The target was a carrier domain-containing protein from Myxococcota.

Target sequence (residues cited without a prefix): MDRTKLLVFFHAEASEIAERDLGHATEDTLIADLGLDSLSVLELVGSLERELALELPTEALDGVETIGQLFDVIEARAPHARAS

Starting antibody Fv (heavy chain H:, light chain L:, each numbered sequentially): VH: DVQLQESGPSLVKPSQTLSLTCSVTGDSVTSGKWSWIRKFPGNRLEYMGYVDSDGSTRYNPSLKSRISITRDTSKNQYYLDLNSVTTEDTATYYCANLRRDYWGQGTLVTVSA VL: DIVLTQSPATLSVTPGNSVSLSCRASQSVSHSLHWYQQKSHESPRLLIKYALILNSGIPSRFSGSGSGTDFTLSINSVETEDFGMYFCQQRHGGRQTFGGGTKLEIK

Here is the predicted structure of the unmutated complex.
């Protein structure tokens, strides 16, 4: 999944989990600015893990602040990144 | 691996309560949103509502005075009660978890005098 | 409520040809638009999620496009197993609705 589709998936999944319009988001958007509670963040991370067939443990997310930084971690951990 | 199965009466009289059960195996009703959807004659689908992991519910406003969705976590089941039915409630009823793409096979309920 | 209008109501196609099915929302749903197939006596089958993303196990001849209010499901080289009903569904803001459906039938 390329980063454009990954942004669509992330933003739309987060909006559906939160059951509200999260407004415009880009890779530069701070994840904290989405206003998700901790349970919703866990659910969103779980959805990403299932969709992408990879693990995102807490240690791998250390220092992640923006959506783009999250996607950098995802790409670094994706065993099939070049194939998708 | 995960199965949802609807059960209940196939015929209900007008003004009665339509009561259906969804039995879930392979996943827990304590996690995620568990929904009821119905398909009318003529192939129109209507989302009815859900019960969430904490027991809270959200209903289609067109049904809000008549609908109740509940669950029994010890039986791993959730339920639909639709009060005061009319012939317009004749439909195939599905239980579903939309975000996890789980669907039951559907059960036809006819409302007829 | 957000109303989803699907067109055409019925689409006749010869196997091997390509088709496009339309879904229009009465207000923006961003990318929160999903496509389902339903054949006689079967439960709905999720084809496309979030307007653009092919669901796991769905043939690549299916694709989705659009955002906001105008959405398209495309089927390249229709196969005989593709005939049936197609529904769009939106989940914007937590209030789910379905479109009225398009029947895809053999010409």

All structures and binding changes here were predicted by a computational model, and none was measured.

With H:R99M, L:H31V and L:H34R applied to the starting design, contact with the target was predicted to weaken sharply. H:R99 in CDR-H3 had formed salt bridges with E13 and E43, lain against I17 and hydrogen-bonded to S47. In CDR-L1, L:H31 had touched V8 and L:H34 had hydrogen-bonded to E16. The mutant could not be placed reliably on the target, so the loss could not be traced to any one change. The starting design remained the running best.

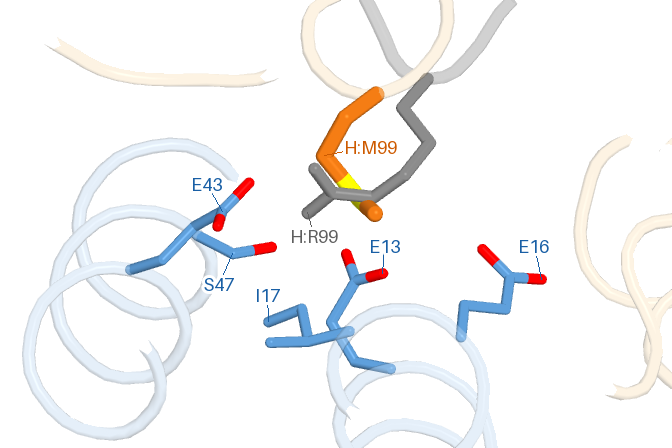
H:R99M near target E13, E16, I17, E43 and S47, with the old side chain gray, the new one orange and target residues blue. In every panel, a dashed line is a polar contact in that particular model; a bond that most other predictions lack is treated as absent in the text.

Entry for H:Y50K and L:R91E. Predicted outcome: loss of affinity. In CDR-H2, H:K50 replaced the tyrosine's hydrogen bond to E19 with a salt bridge. In CDR-L3, L:R91 had paired with E16, and the glutamate now set one negative charge against another. That repulsion plausibly contributed, as did the new proximity of H:D52 to E19. Neither change was kept.

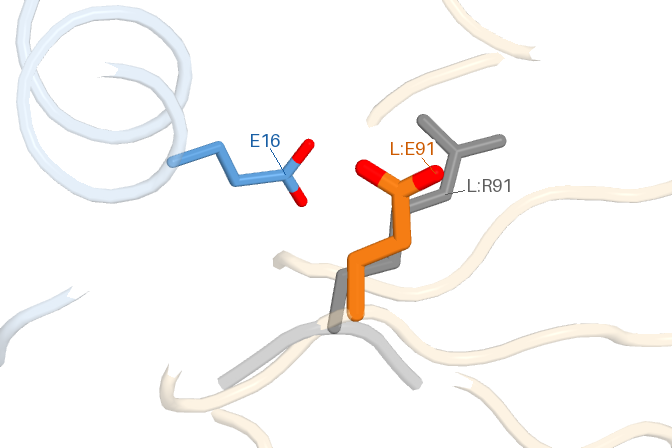
L:R91E beside target E16.

Changes: H:S53I, L:S30K and L:L52F. Modelled effect on the binder's hold: tighter. Neither serine had made steady contact. H:I53 in CDR-H2 now met the hydrophobic L39, and L:K30 in CDR-L1 formed a salt bridge with D21 in a target loop. In CDR-L2, L:F52 covered K5 as well as V8, which the leucine had already reached. H:R99 also picked up a salt bridge with E16. The added contacts probably helped, though their shares were unknown. This mutant became the running best.

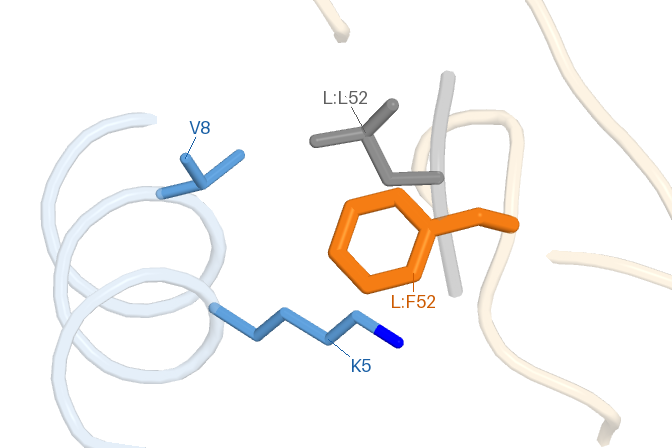
L:L52F beside target K5 and V8.

Following H:R99H, L:K49I and L:R91I, the complex was computed to be far less stable. H:R99 had paired with E13, E16 and E43, the framework residue L:K49 with E51, and L:R91 with E16. No dependable binding geometry emerged for the mutant. Stripping so much positive charge at once from opposite an acidic surface was a likely cause, and the running best stood.

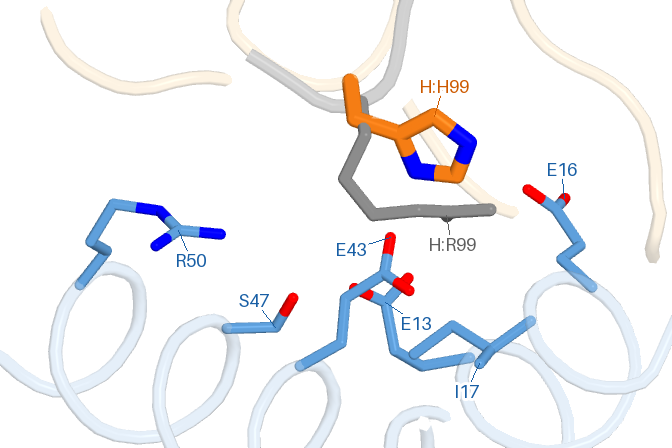
H:R99H laid onto the earlier design's pose, near target E13, E16, I17, E43, S47 and R50.

Note on H:K33Y, H:R99Q and L:G94N: predicted affinity weakened greatly. H:K33 in CDR-H1 had only grazed I17, E19 and E43, and L:G94 in CDR-L3 had brushed E19, while H:R99 had been well engaged with the glutamates. The model found no convincing placement. Lost charge or crowding by the tyrosine and asparagine might have been responsible, but there were no new contacts to check. The changes were dropped.

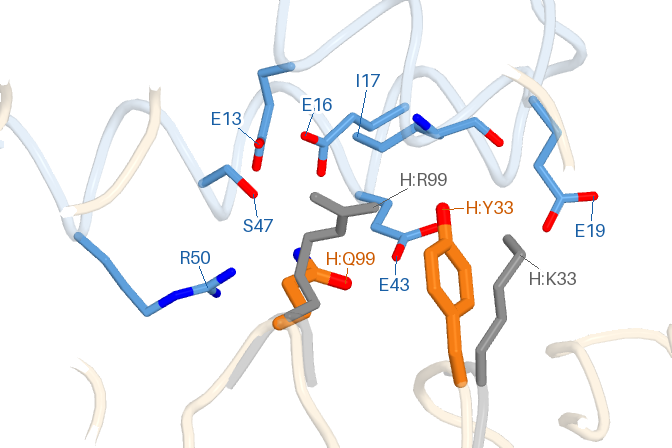
H:R99Q and H:K33Y laid onto the earlier design's pose, near target E13, E16, I17, E19, E43, S47 and R50.

When L:S32Q and L:H92Y were applied, contact with the target was expected to strengthen. In CDR-L1, L:Q32 still lay against the helical E16, though without the serine's hydrogen bond. In CDR-L3, L:H92 had been only marginally in touch with D21, whereas L:Y92 rested against it and hydrogen-bonded to it. The tyrosine's longer reach and hydroxyl suited a loop carboxylate, although the glutamine may have contributed too. Both changes entered the running best.

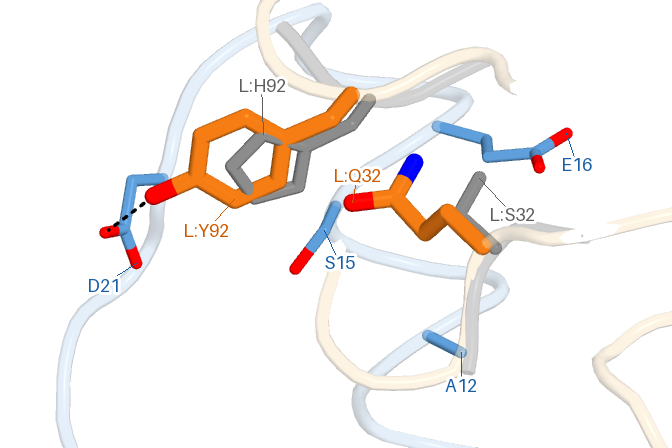
L:S32Q and L:H92Y near target A12, S15, E16 and D21.

Entry for H:I53T, L:Q32L and L:F52V. Predicted outcome: loss of affinity. H:I53 had no steady contact in the running best, and the threonine made none. L:L32 leaned on A12 where the glutamine had met E16, and L:V52 only skimmed K5 and V8. Around E19, H:K33 gained a salt bridge, but H:R58 lost its own and H:Y50 no longer lay close. Thinner contact at E16 and rearrangement at E19 may have explained the decline. Nothing was carried forward.

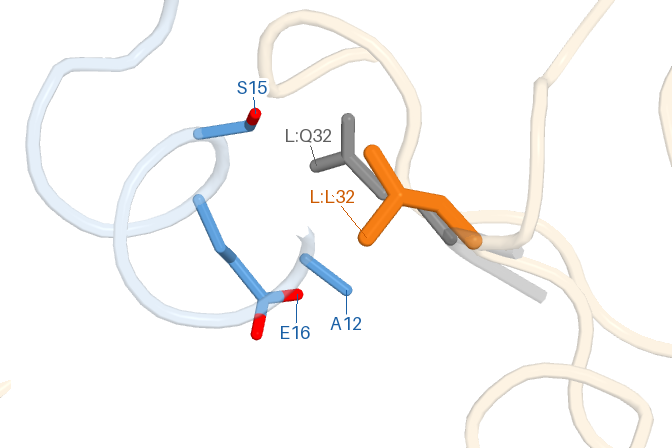
L:Q32L near target A12, S15 and E16.

Changes: H:K33S, L:Q32L and L:G93A. Modelled effect on the hold: much looser. H:K33 had rested against E19, but the serine made no lasting contact, and H:Y50 also lost its packing there. L:L32 touched both A12 and E16 this time, and L:A93 in CDR-L3 grazed E19 and R20 as the glycine had. Reduced cover on E19, with the acidic H:D52 now nearby, was a plausible cause, though it hardly explained so large a drop. The running best was retained.

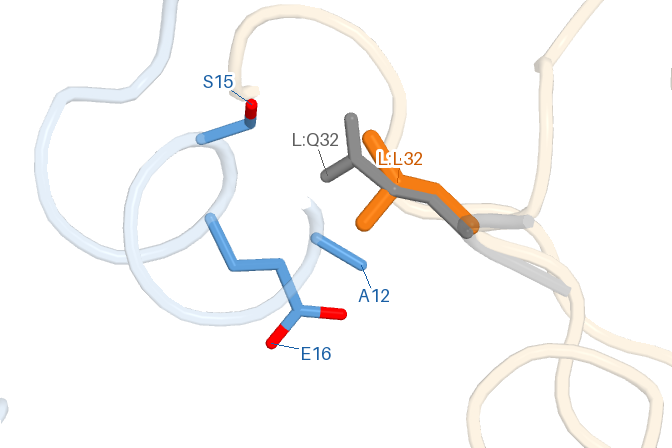
L:Q32L alongside target A12, S15 and E16.

Following H:S31N, L:Q32S and L:F52L, the complex was predicted to be less stable. H:31 in CDR-H1 had no steady partner before or after. The other changes restored starting residues: L:S32 regained its hydrogen bond to E16, and L:L52 scarcely reached K5 and V8. H:D52 also came near the like-charged E43. The recovered hydrogen bond was apparently not enough to offset the rest, and the mutant was set aside.

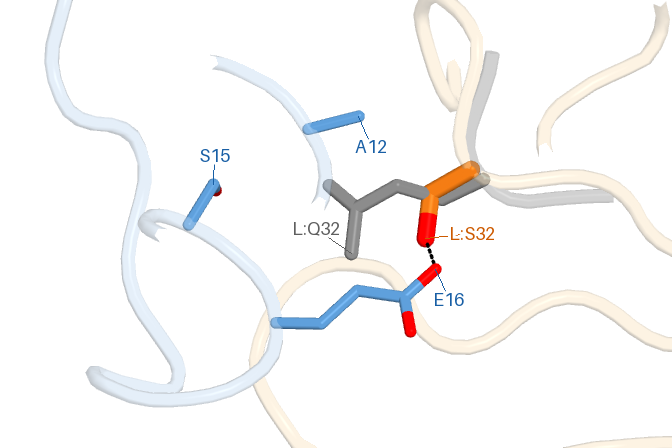
L:Q32S near target A12, S15 and E16.

Note on H:Y50S, H:R100Q and L:K49Y: computed affinity weakened. H:S50 lost the tyrosine's hydrogen bond and packing with E19, although H:K33 gained a salt bridge there. H:Q100 in CDR-H3 removed a positive charge from beside R50, along with most of that contact. L:Y49 exchanged the salt bridge with E51 for a hydrogen bond and also lay against F9. Looser pairing with E19 and E51 may have outweighed the relief of repulsion. The running best did not change.

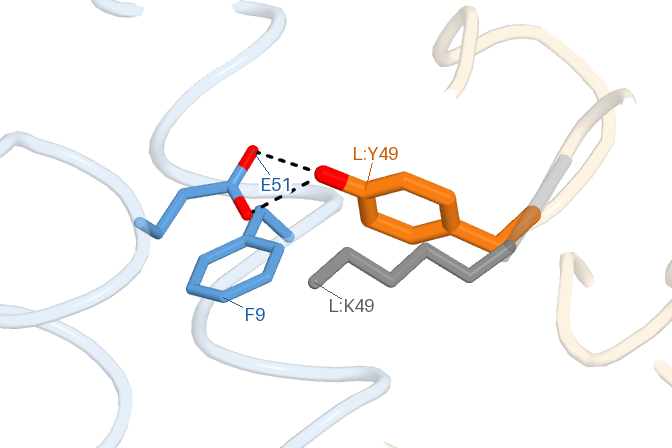
L:K49Y beside target F9 and E51.

With H:K33T, L:Y50D and L:Y92D applied, contact with the target was predicted to weaken severely. L:Y50 in CDR-L2 had spread over F9, A12, E13 and E16, hydrogen-bonding to the glutamates. L:Y92 had held D21, and H:K33 had touched E19. No trustworthy pose was obtained. Replacing aromatic rings with short acids opposite acidic residues probably cost packing and added repulsion. None of the changes was kept.

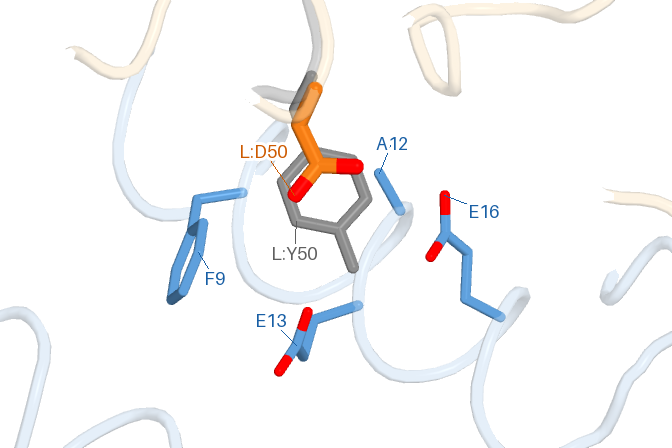
L:Y50D laid onto the earlier design's pose, near target F9, A12, E13 and E16.

Entry for H:Y50N and L:K30L. Predicted outcome: essentially no change in affinity. H:N50 kept a hydrogen bond to E19 without the ring's packing, while H:K33 settled against I17 and hydrogen-bonded to its backbone. L:L30 gave up the salt bridge with D21 and only brushed H11, and H:R99 lost its pairing with E16. Gains and losses may have cancelled. The running best stayed in place.

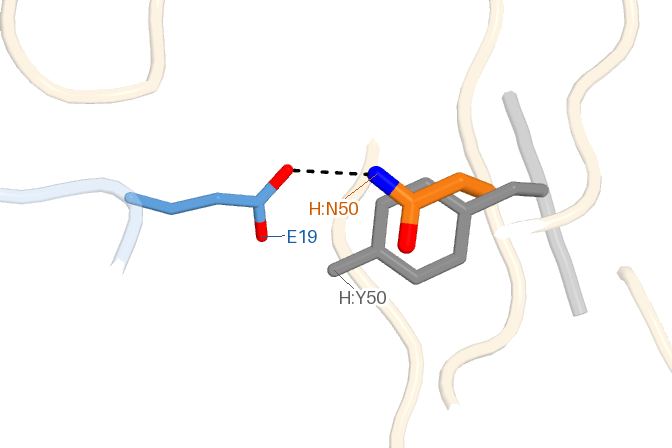
H:Y50N beside target E19.

Changes: H:R99K and L:K49Q. Modelled effect on the hold: far looser. H:K99 retained salt bridges with E13 and E16 but lost the arginine's contacts with E43, I17 and S47. L:Q49 offered E51 a neutral hydrogen bond in place of a salt bridge. Positive charge at H:99 was evidently not sufficient in this combination. Lost packing on I17 or weaker pairing with E51 could have mattered, and both changes were discarded.

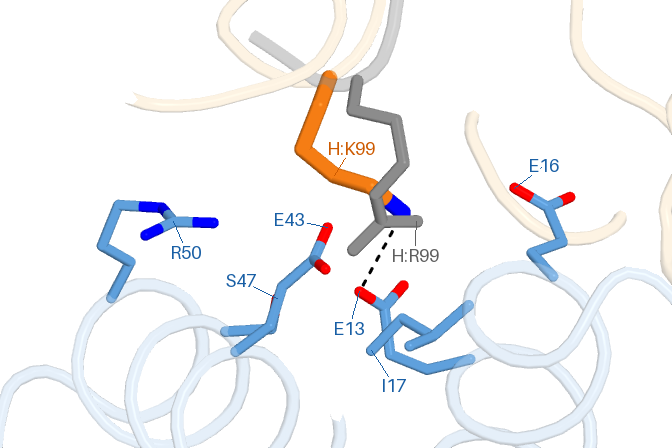
H:R99K near target E13, E16, I17, E43, S47 and R50.

Following H:Y50N, H:R99M and L:F52V, the complex was computed to be more stable. H:M99 gave up the arginine's salt bridges and hydrogen bond but nestled against E13, E16 and I17. Its flexible, nonpolar side chain plausibly suited the isoleucine and the carbon stems of the glutamates. H:N50 kept the hydrogen bond to E19, H:K33 again engaged I17 and its backbone, and L:V52 made only slight contact with K5 and V8.

Each change had appeared earlier in a mutant that failed to improve, so the accompanying residues seemed to matter. The result suggested that the first mutant had suffered from L:H31V or L:H34R, although its background also differed. All three changes joined the running best.

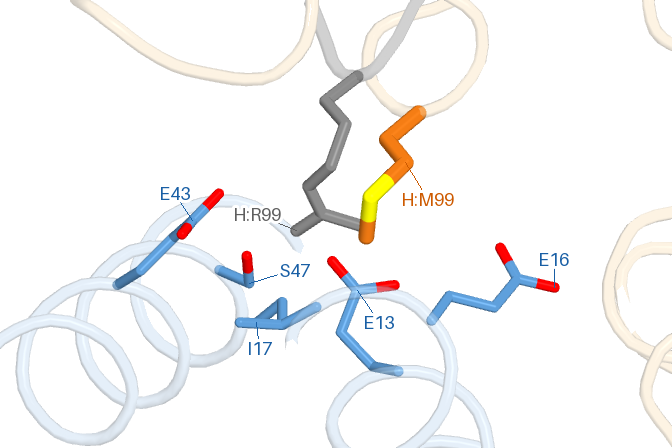
H:R99M near target E13, E16, I17, E43 and S47.

Note on H:G32Q, H:N50K and L:V52N: predicted affinity weakened. H:Q32 in CDR-H1 lost the glycine's faint contact with E43, and L:N52 no longer reached K5 or V8. H:K50 turned the hydrogen bond to E19 into a salt bridge, but H:K33 lost its packing on I17 and E19 and paired with E43. The new lysine may have displaced its like-charged neighbour. The running best was kept.

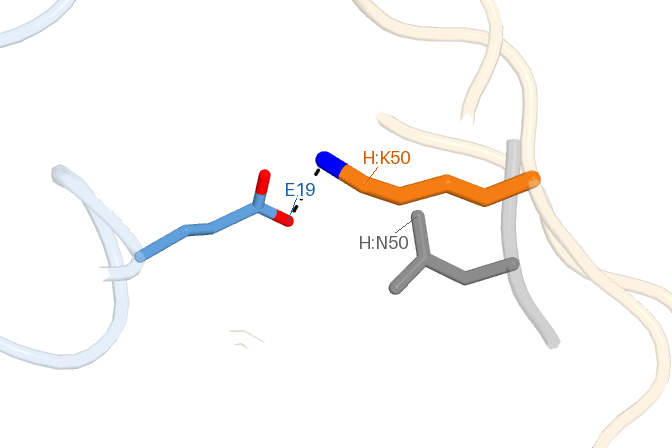
H:N50K beside target E19.

When L:H31N, L:I53K and L:G93I were applied, contact with the target was expected to weaken drastically. L:H31 had lain against V8, L:I53 in CDR-L2 had covered M1 and F9, and L:G93 had sat at the edge of E19, R20 and D21. The mutant had no reliable modelled position. Polar or charged groups would fit the hydrophobic patch poorly, and isoleucine might have crowded the loop, but these remained inferences. The changes were not adopted.

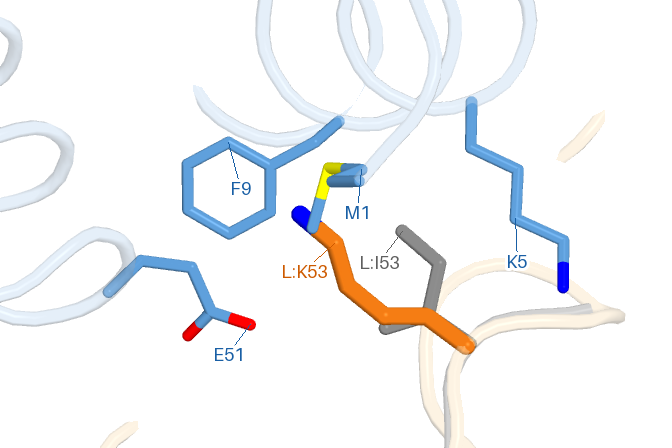
L:I53K laid onto the earlier design's pose, near target M1, K5, F9 and E51.

The overall best was the H:Y50N, H:R99M, L:F52V mutant. Relative to the start it carried H:Y50N, H:S53I, H:R99M, L:S30K, L:S32Q, L:L52V and L:H92Y. Its predicted binding was far stronger than the starting design's, and its interface was modelled with confidence.

Final sequence: VH: DVQLQESGPSLVKPSQTLSLTCSVTGDSVTSGKWSWIRKFPGNRLEYMGNVDIDGSTRYNPSLKSRISITRDTSKNQYYLDLNSVTTEDTATYYCANLMRDYWGQGTLVTVSA VL: DIVLTQSPATLSVTPGNSVSLSCRASQSVKHQLHWYQQKSHESPRLLIKYAVILNSGIPSRFSGSGSGTDFTLSINSVETEDFGMYFCQQRYGGRQTFGGGTKLEIK

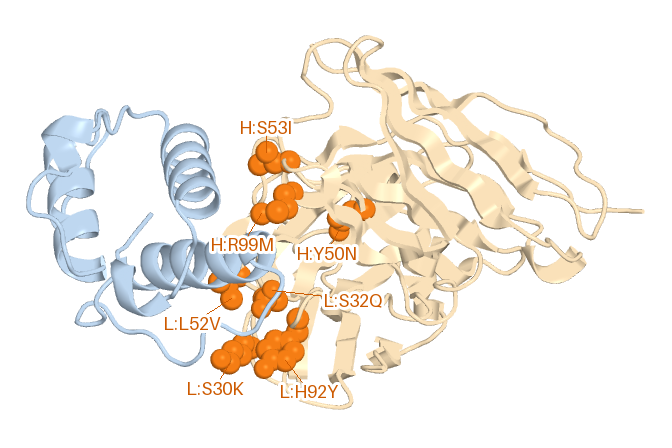
The whole final complex, with the target pale blue, the binder pale orange and side chains that differ from the start as orange spheres.

The predictions favored a binder that met this acidic, largely helical surface with both charge pairing and close packing, although no change was tested alone. On the helix, L:Y50 supplied a ring and hydroxyl across F9, A12, E13 and E16. Around E16 sat the basic L:R91, the hydrogen-bonding L:H34 and the long, polar L:Q32. H:99 worked with arginine or, in the best design, with methionine against I17.

In the target loop, the favored partners for E19 were the basic H:K33 and H:R58 with a neutral hydrogen-bonding residue at H:50, either asparagine or tyrosine. D21 was met by L:Y92 and L:K30, and E51 on a helix by L:K49. The hydrophobic M1, V8 and F9 were covered by L:I53 and L:H31, while L:52 tolerated either a large or a small nonpolar side chain.

The predictions argued against acids at L:50, L:91 or L:92, lysine or serine at H:50, and charge on the hydrophobic patch. Every mutant that replaced H:K33, L:H31, L:K49 or L:R91 also fared worse, so these were the cautious choices to retain. An added salt bridge did not guarantee a predicted gain, and side chains that fitted alongside their neighbours appeared to matter as much as opposite charge.